# Fitting a minibinder to AFR556Wp, round by round

Our target is AFR556Wp from Eremothecium, possibly just one domain of it: MLRNCLSRGVFVRRFGTPAPKVYQLEEIRRLVRQPAADKVLVDVREPAELRECKLPNAINLPLKTYPAALSLSEEEFKKVFGIDKPSPEKELIFFCQAGVRAEAAQDLANSYGYEKTAVWPGSMKEWLAHGGGENV

Our starting binder has 88 residues and three helices: MSPEERERRLREFRRILKKFVRAFVADGAAPGADLDELFAQGERAVDANEPELEAEFERRLAAGGGKTPAQIAVEMAVEVAKEVIRQQ

Computed backbone of the complex, before any changes:
Amino acid sequence: MLRNCLSRGVFVRRFGTPAPKVYQLEEIRRLVRQPAADKVLVDVREPAELRECKLPNAINLPLKTYPAALSLSEEEFKKVFGIDKPSPEKELIFFCQAGVRAEAAQDLANSYGYEKTAVWPGSMKEWLAHGGGENV
Amino acid sequence: MSPEERERRLREFRRILKKFVRAFVADGAAPGADLDELFAQGERAVDANEPELEAEFERRLAAGGGKTPAQIAVEMAVEVAKEVIRQQ
């Protein structure tokens, strides 16, 4: 499969897809300082990445290890992650290290019935570059 | 299903494939790797195999099993993305 694809070199830009809802760093800082009951910060990095630095009050749904996390029943989700499964009525705000994985995580959540979704493209790279939580 | 509806579904499938390939390349890349080149390799992989991937997507839709087209698309996107990073 992949051997043939490396010989073509075609680049295609996407067209017609609505832009996802986007959070900026200052909005994330406000949510860290003052959590909102209707919003959930979702870190989709793999667990090893969180050992160095993680965002307070974010849940971790690792994209590579557990891409189908939000398809689990409420009981199964709690067994696996130790927390309650987010209600579909809440807004899920996805981030990762540099934003790339967060967009795929949004599509996964949408496929499992989570229609209120957003991304923070700057992610942990932006957080760390701007002093982390020092001025929260 | 109309030909226009089928084409919209296949276009969304291709979009999802490329998004997941890009996401997994970003996760799997070695420190210092040329991410732009790895992203381009992944997109070429999807483009070069598009007819086979679309045929498999439609085969899974026809087989049923209670999954929505979106669920099948993201499942396939994860499978394809894992294969792409295995070969990089």
């Amino acid at each position: 499969m992949l051997r043939n694809c490396l010989s073509r070199g075609v680049f295609v830009r996407r067209f017609g897809t609505p832009a996802p809802k986007v959070y900026q760093l200052e909005e994330i800082r406000r949510l860290v300082r003052q959590p909102a009951a209707d919003k959930v910060l979702v870190d989709v990095r793999e667990p090893a990445e969180l050992r160095e630095c993680k965002l307070p009050n974010a849940i971790n749904l690792p994209l590579k290890t557990y891409p189908a996390a939000l398809s689990l029943s409420e009981e199964e989700f709690k067994k696996v992650f130790g927390i309650d499964k987010p209600s579909p009525e809440k807004e899920l705000i996805f981030f990762c290290q540099a934003g790339v994985r967060a967009e795929a995580a949004q599509d996964l959540a949408n496929s499992y019935g989570y229609e209120k979704t957003a991304v923070w493209p700057g992610s942990m790279k932006e957080w760390l570059a701007h002093g982390g939580g020092e001025n929260v | 299903m109309s030909p226009e509806e089928r084409e919209r579904r296949l276009r969304e499938f291709r979009r999802i494939l490329k998004k997941f390939v890009r996401a997994f390349v970003a996760d799997g890349a070695a420190p210092g790797a040329d991410l732009d080149e790895l992203f381009a390799q992944g997109e070429r992989a999807v483009d070069a195999n598009e007819p086979e991937l679309e045929a498999e997507f439609e085969r899974r839709l026809a087989a049923g099993g209670g999954k929505t087209p979106a669920q099948i698309a993201v499942e396939m996107a994860v499978e394809v993305a894992k294969e792409v990073i295995r070969q990089q």

Let's look at the site. Target residues V100, A104 and L108 form a greasy helical surface, with R101, E103, D107, S111 and Y112 alongside. Nearby loops supply the target's L63, K64 and P67, while its E46 and E49 make an acidic corner. The binder meets this surface with helices 1 and 3.

Every structure and outcome here comes from computation, with no affinity measured. Each round mutates the template, meaning the best binder so far, and is compared with it. Mutations always refer to the binder.

## 1. K18V+Q71H+V74L

Binder K18 has no lasting contact. On helix 3, Q71 lies against target Y112, and V74 against target L108 and S111.

The prediction is essentially unchanged, so we keep the starting template. H71 hydrogen-bonds to target Y112, and L74 moves over to target L63 and P67. As the binder shifts, its T68 picks up target S111 and Y112, but its F20, D27 and A70 stop packing on target L108, R101 and S111, respectively. The exchanges seem to cancel.

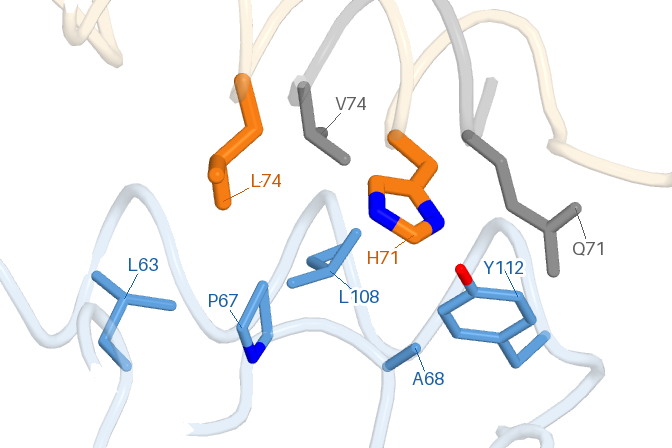
V74L and Q71H near target L63, P67, L108 and Y112, with old side chains gray, new ones orange and target residues blue. The close-ups each come from a single predicted structure, whose polar contacts are dashed; a bond that most other predictions lack is treated as absent in the text.

## 2. D27T+E43H

Binder D27, on helix 1, forms salt bridges with target K64 and R101, close to the target's acidic E46 and E49. E43, on helix 2, is outside the interface.

This brings a large predicted loss, and the binder finds no reliable placement. Threonine would ease repulsion from the acidic corner, but it gives up both salt bridges, which may matter more.

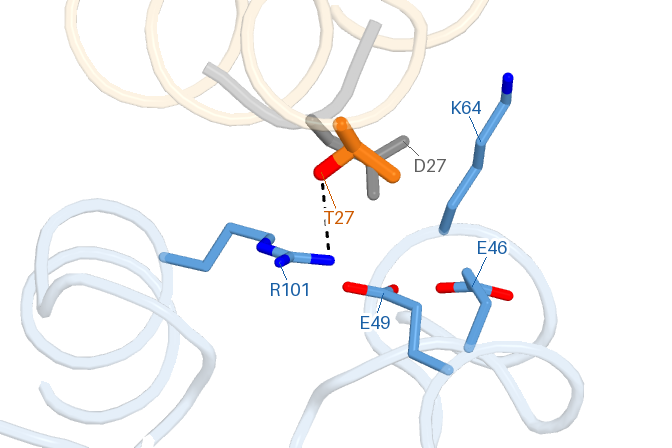
D27T among target E46, E49, K64 and R101.

## 3. F24M+D47N

On helix 1, binder F24 rests on target L63 and K64. D47, on helix 2, has no regular partner.

The predicted loss is large, with no trustworthy pose. Flexible methionine may be a poor substitute for a rigid ring, either against the target loop or within the binder, though we cannot clear D47N.

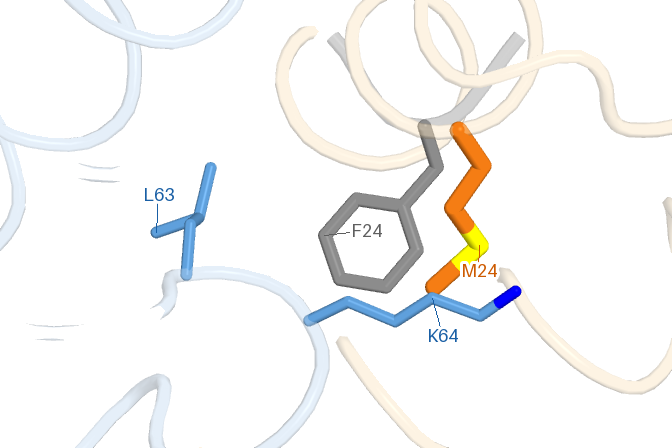
F24M beside target L63 and K64.

## 4. F20Y+A45G+V78H

Binder F20 sits centrally on helix 1, against target A104, D107 and L108. V78, on helix 3, touches target P67, while A45 lies away from the contact on helix 2.

We get a large predicted loss and an uncertain complex. There are three suspects: tyrosine and histidine bring polar groups to greasy contacts, and glycine tends to loosen a helix.

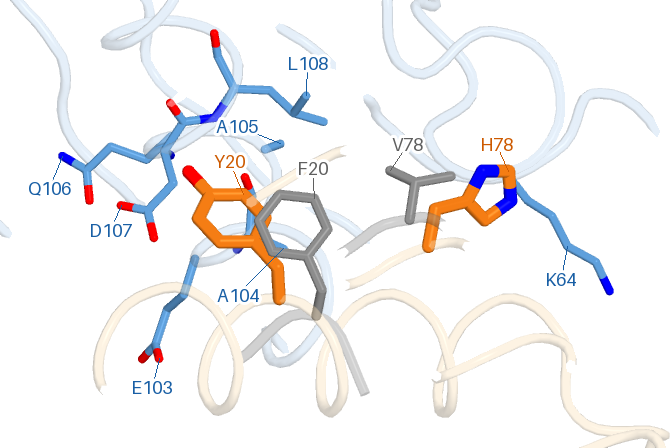
F20Y and V78H overlaid on the template's pose, near target K64, A104, D107 and L108.

## 5. D27W+K82Y

We return to binder D27 and its bridges to target K64 and R101. K82, on helix 3, only grazes target K64.

Again the predicted loss is large, and the docking is unresolved. Tryptophan removes the charge, as threonine did, and adds a bulky ring that probably suits this charged corner poorly.

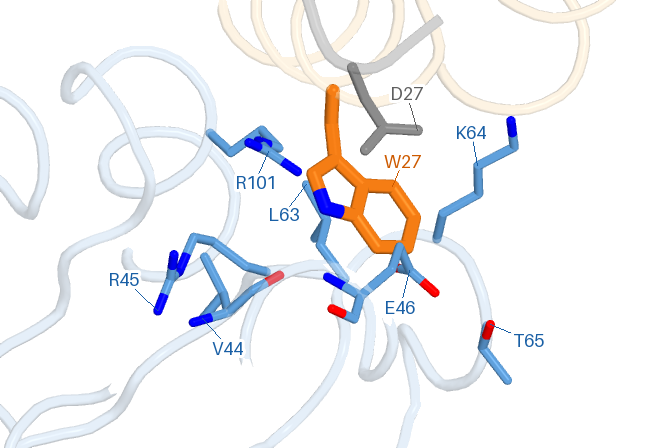
D27W overlaid on the template's pose, near target E46, K64 and R101.

## 6. F20W+A70M+Q87E

Binder F20 covers target A104, D107 and L108. On helix 3, A70 nestles against target S111, and Q87 has no steady partner.

The result is a large predicted loss, without a convincing pose. Two contacting side chains grow at once, and either could hold the binder's helices off the target.

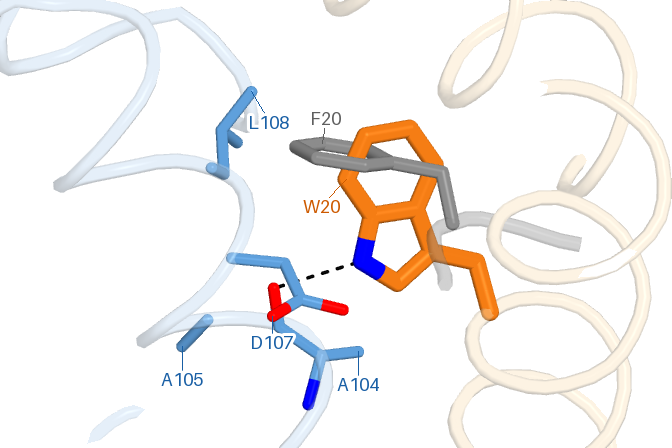
F20W with target A104, D107 and L108.

## 7. K19Q+Q71E

Binder K19, on helix 1, lies along target E103, A104 and D107, forming a salt bridge with the last. Q71 leans on target Y112.

Here we see a plain predicted loss. Q19 keeps only target A104, and E71 merely brushes target P67 and A68. The pose moves: binder F20 gains target L63, but A70 and V74 let go of target S111, and V74 of L108 too. Losing both the polar link to target D107 and helix 3's packing is a likely explanation.

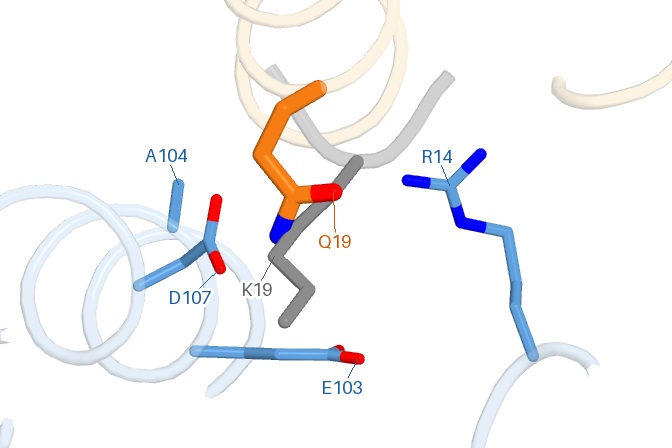
K19Q near target E103, A104 and D107.

## 8. A23Y+N49H

Binder A23, on helix 1, fits against target R101. N49, on helix 2, makes no persistent contact.

A large predicted loss follows, and the binder's position becomes unclear. Alanine lets a helix approach closely, so there may simply be no room for tyrosine.

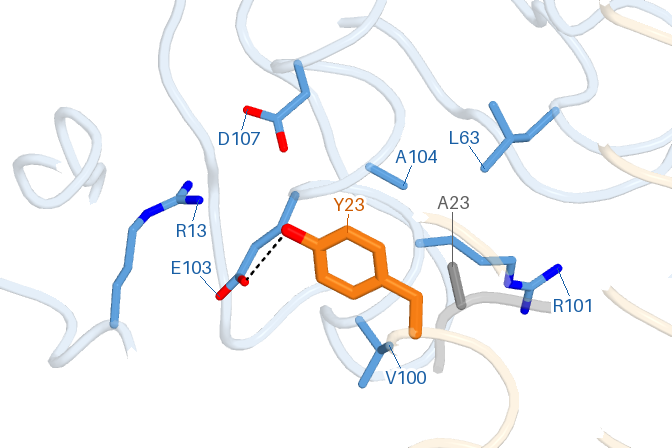
A23Y near target L63, V100, R101 and A104.

## 9. R15D+K18H

Both positions are on the binder's helix 1. R15 forms a salt bridge with target D107, whereas K18 has no fixed partner.

The pair produces a large predicted loss, leaving no dependable pose. The charge reversal is the natural suspect, since it replaces attraction to target D107 with potential repulsion.

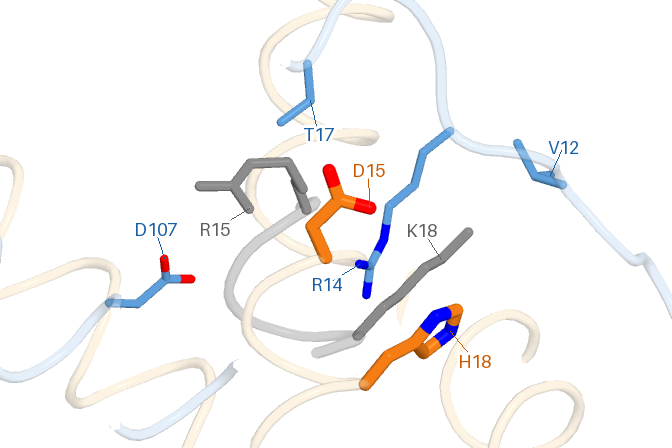
R15D and K18H overlaid on the template's pose, near target R14, T17 and D107.

## 10. R15P+A23M

These mutations replace binder R15, paired with target D107, and binder A23, tucked against target R101.

The predicted loss is large, and no clear arrangement emerges. Proline removes the salt bridge and can kink helix 1, while methionine may crowd alanine's spot. Either could be enough.

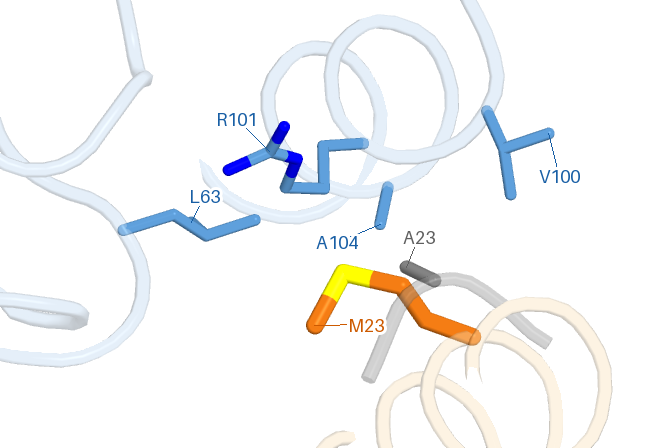
A23M near target L63, V100, R101 and A104.

## 11. V74I+V78M

Now consider two valines on the binder's helix 3. V74 touches target L108 and S111, and V78 touches target P67.

Mild as the mutations look, they give a large predicted loss with no credible docking. Both remain hydrophobic, so shape may be the trouble, but this round cannot say at which position.

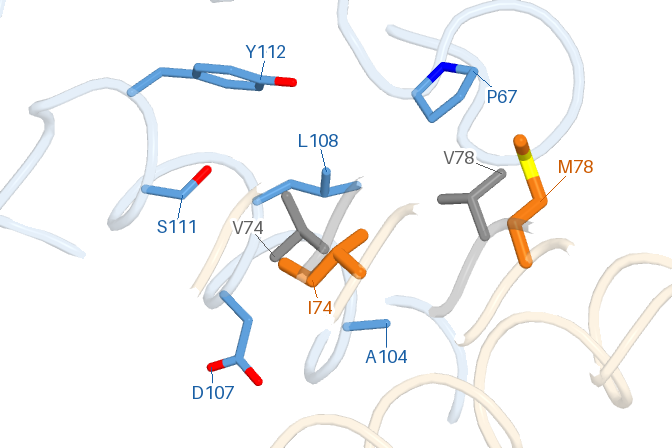
V74I and V78M overlaid on the template's pose, near target P67, L108 and S111.

## 12. R22A+A40I+Q41W

Binder R22, on helix 1, lays its side chain on target V100. A40 and Q41, on helix 2, have no stable contacts with the target.

This too is a large predicted loss, with the pose in doubt. Alanine may leave target V100 less covered, or the bulkier helix 2 residues may disturb the binder's fold.

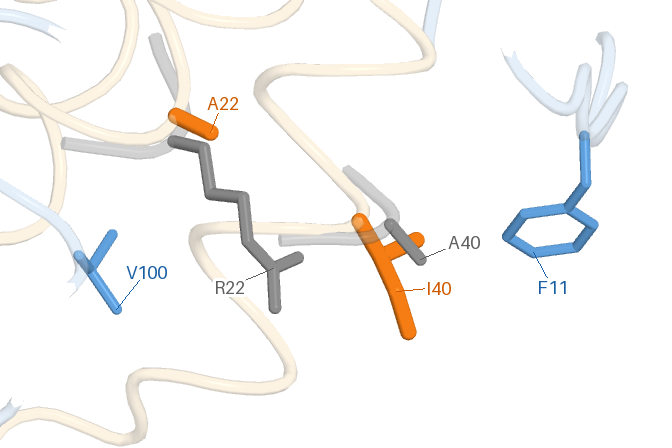
A40I and R22A overlaid on the template's pose, with target F11 and V100.

## 13. F20L+A23V+A48S

Binder F20 lies on target A104, D107 and L108, and A23, one turn along, on target R101. A48 is off the interface in helix 2.

We see a large predicted loss and no settled complex. Leucine offers less surface than phenylalanine, and branched valine needs more room than alanine. Being hydrophobic is apparently not enough here, although A48S could contribute.

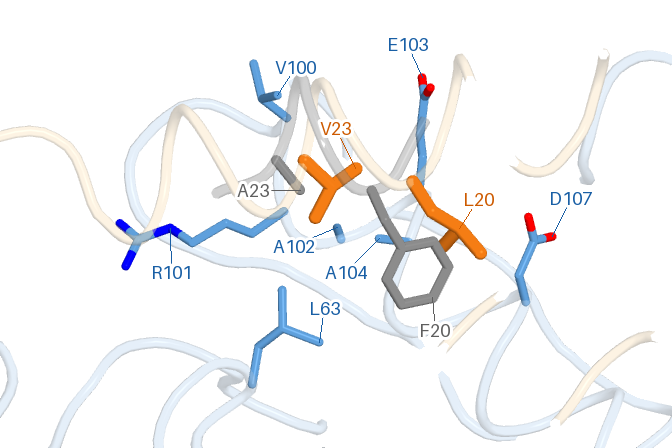
A23V and F20L overlaid on the template's pose, near target R101, A104 and D107.

## 14. R9E+K19N+V78M

Binder R9, early in helix 1, has no regular target contact. K19 lies along target E103 and A104 and bridges to D107, while V78 rests on target P67.

This combination gives a plain predicted gain, and all three mutations enter the template. N19 hydrogen-bonds to target D107, M78 keeps target P67, and E9 remains unpartnered. The pose shifts, bringing binder I16 onto target D107. Binder F24 leaves target L63 and K64, and D27 stops packing on target R101 but keeps that salt bridge.

Perhaps short asparagine lets helix 1 settle differently while holding target D107, which glutamine did not hold in round 7. We cannot credit one mutation, but V78M is evidently tolerable, turning suspicion in round 11 toward V74I or the pairing.

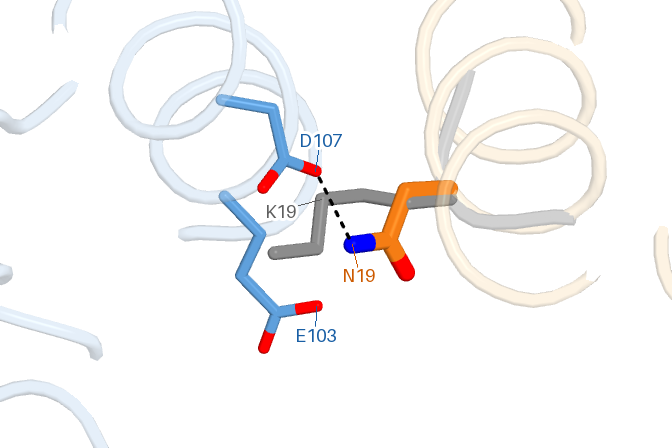
K19N beside target E103 and D107, with the old binder overlaid on the new pose.

## 15. F24Y+E54D

In the current template, neither binder F24 on helix 1 nor E54 on helix 2 has a lasting target contact.

Another plain predicted gain results, and we carry both mutations forward. Neither Y24 nor D54 gains a steady partner, so the contacts do not explain the improvement.

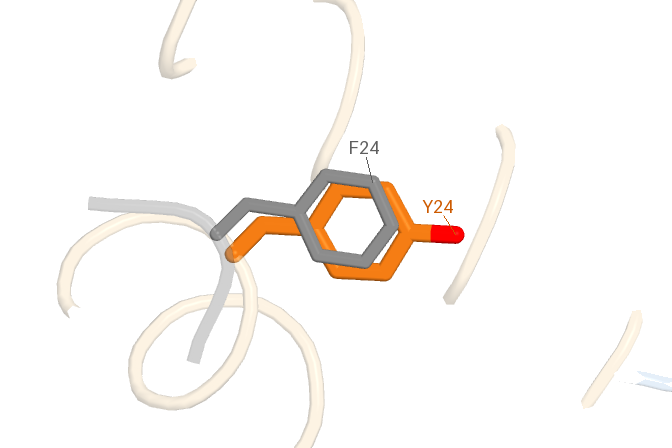
F24Y, with no target residue near enough to draw.

## 16. D27E+E43W

Binder D27 now packs on target K64 and still bridges to both K64 and R101. E43 remains outside the interface.

The outcome is a large predicted loss, with no reliable pose. Glutamate keeps the charge but reaches farther, perhaps missing its partners or approaching target E46 and E49. Length may therefore matter as well as charge, unless E43W is responsible.

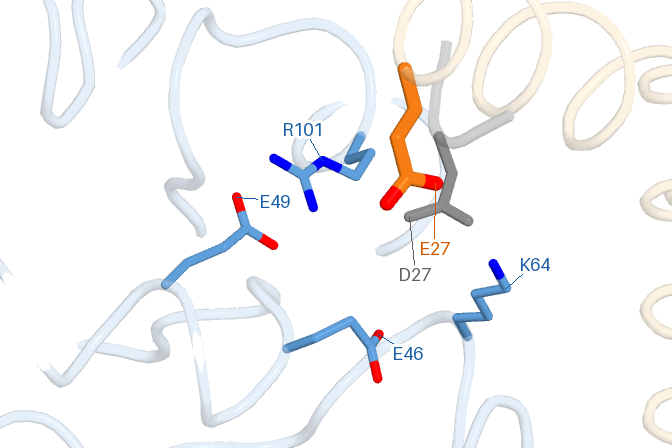
D27E among target E46, E49, K64 and R101.

## 17. R15D+D27W+F39Y

Binder R15 pairs with target D107, and D27 with target K64 and R101. F39, on helix 2, just skims target V100.

The variant suffers a large predicted loss and cannot be placed with confidence. R15D and D27W each appeared in earlier losses, and together they remove the salt bridges at both ends of helix 1's contact, a likely cause.

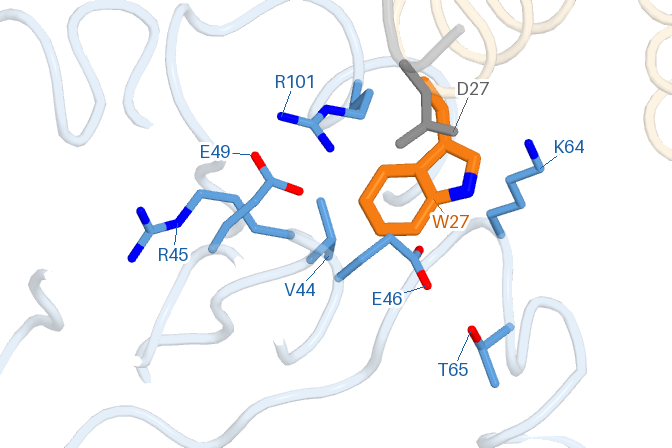
D27W overlaid on the template's pose, near target E46, E49, K64 and R101.

## 18. A23L+A26W+V74F

Binder A23 meets target R101, and A26, a turn farther along helix 1, meets target V100. V74 now lies on target D107, L108 and S111.

Together they bring a large predicted loss and an ill-defined complex. All three grow at close contacts, so crowding seems likely, as with the other replacements for A23.

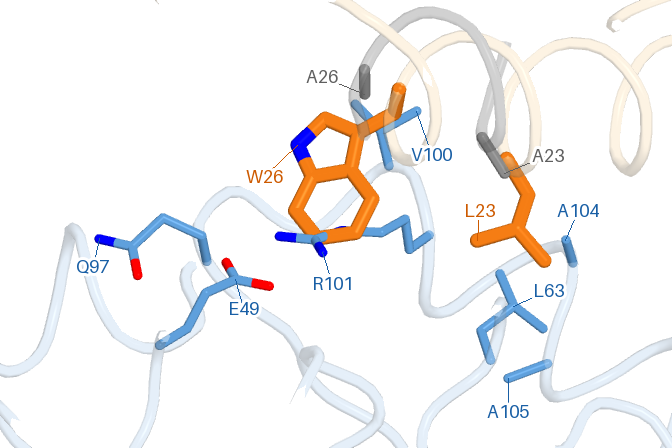
A23L and A26W overlaid on the template's pose, near target L63, V100, R101 and A104.

## 19. E12K+F20Y+E43S

Binder E12, on helix 1, sits near the like-charged target D107. F20 packs on target A104 and L108, and E43 has no target partner.

The predicted loss is large, and the docking is uncertain. Lysine should relieve the repulsion, so suspicion falls more on F20Y, shared with round 4, whose hydroxyl may suit the greasy surface poorly. E12K and E43S remain possible causes.

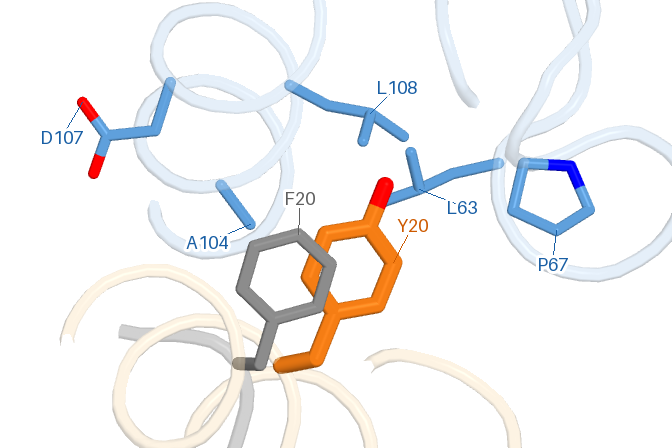
F20Y near target L63, A104, D107 and L108.

## The best design and what the target wants

The best design is the template from round 15, carrying R9E+K19N+F24Y+E54D+V78M. It shows a large predicted gain over the start, with a confidently modelled interface.

Its sequence is: MSPEERERELREFRRILKNFVRAYVADGAAPGADLDELFAQGERAVDANEPELDAEFERRLAAGGGKTPAQIAVEMAMEVAKEVIRQQ

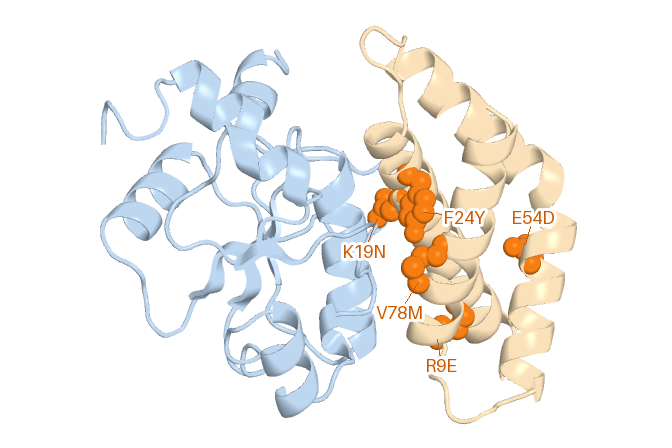
The whole final complex, with the target pale blue, the binder pale orange and side chains that differ from the start as orange spheres.

So what do the predictions favor? Because mutations always came in groups, each preference is an inference.

On helix 1, they favor polar partners on both sides of a greasy center. Target D107 takes a salt bridge from binder R15, a hydrogen bond from N19 and packing from I16. At the other end, the short acid D27 bridges target K64 and R101. Between them, binder F20 covers target A104 and L108, while the small A23 and A26 fit against target R101 and V100.

On helix 3, they favor compact A70 and V74 around target S111, with V74 also covering target D107 and L108. Binder Q71 hydrogen-bonds to the backbone of target S111, and hydrophobic M78 rests on target P67. Binder H71 and L74 are tolerated together in the starting design, in a shifted pose.

The predictions argue against removing the binder's salt bridges at 15 and 27, lengthening D27, replacing F20, or adding bulk at 23, and more tentatively at 26 and 70. What they favor is a close fit along the target's helix, with matched charges on either side.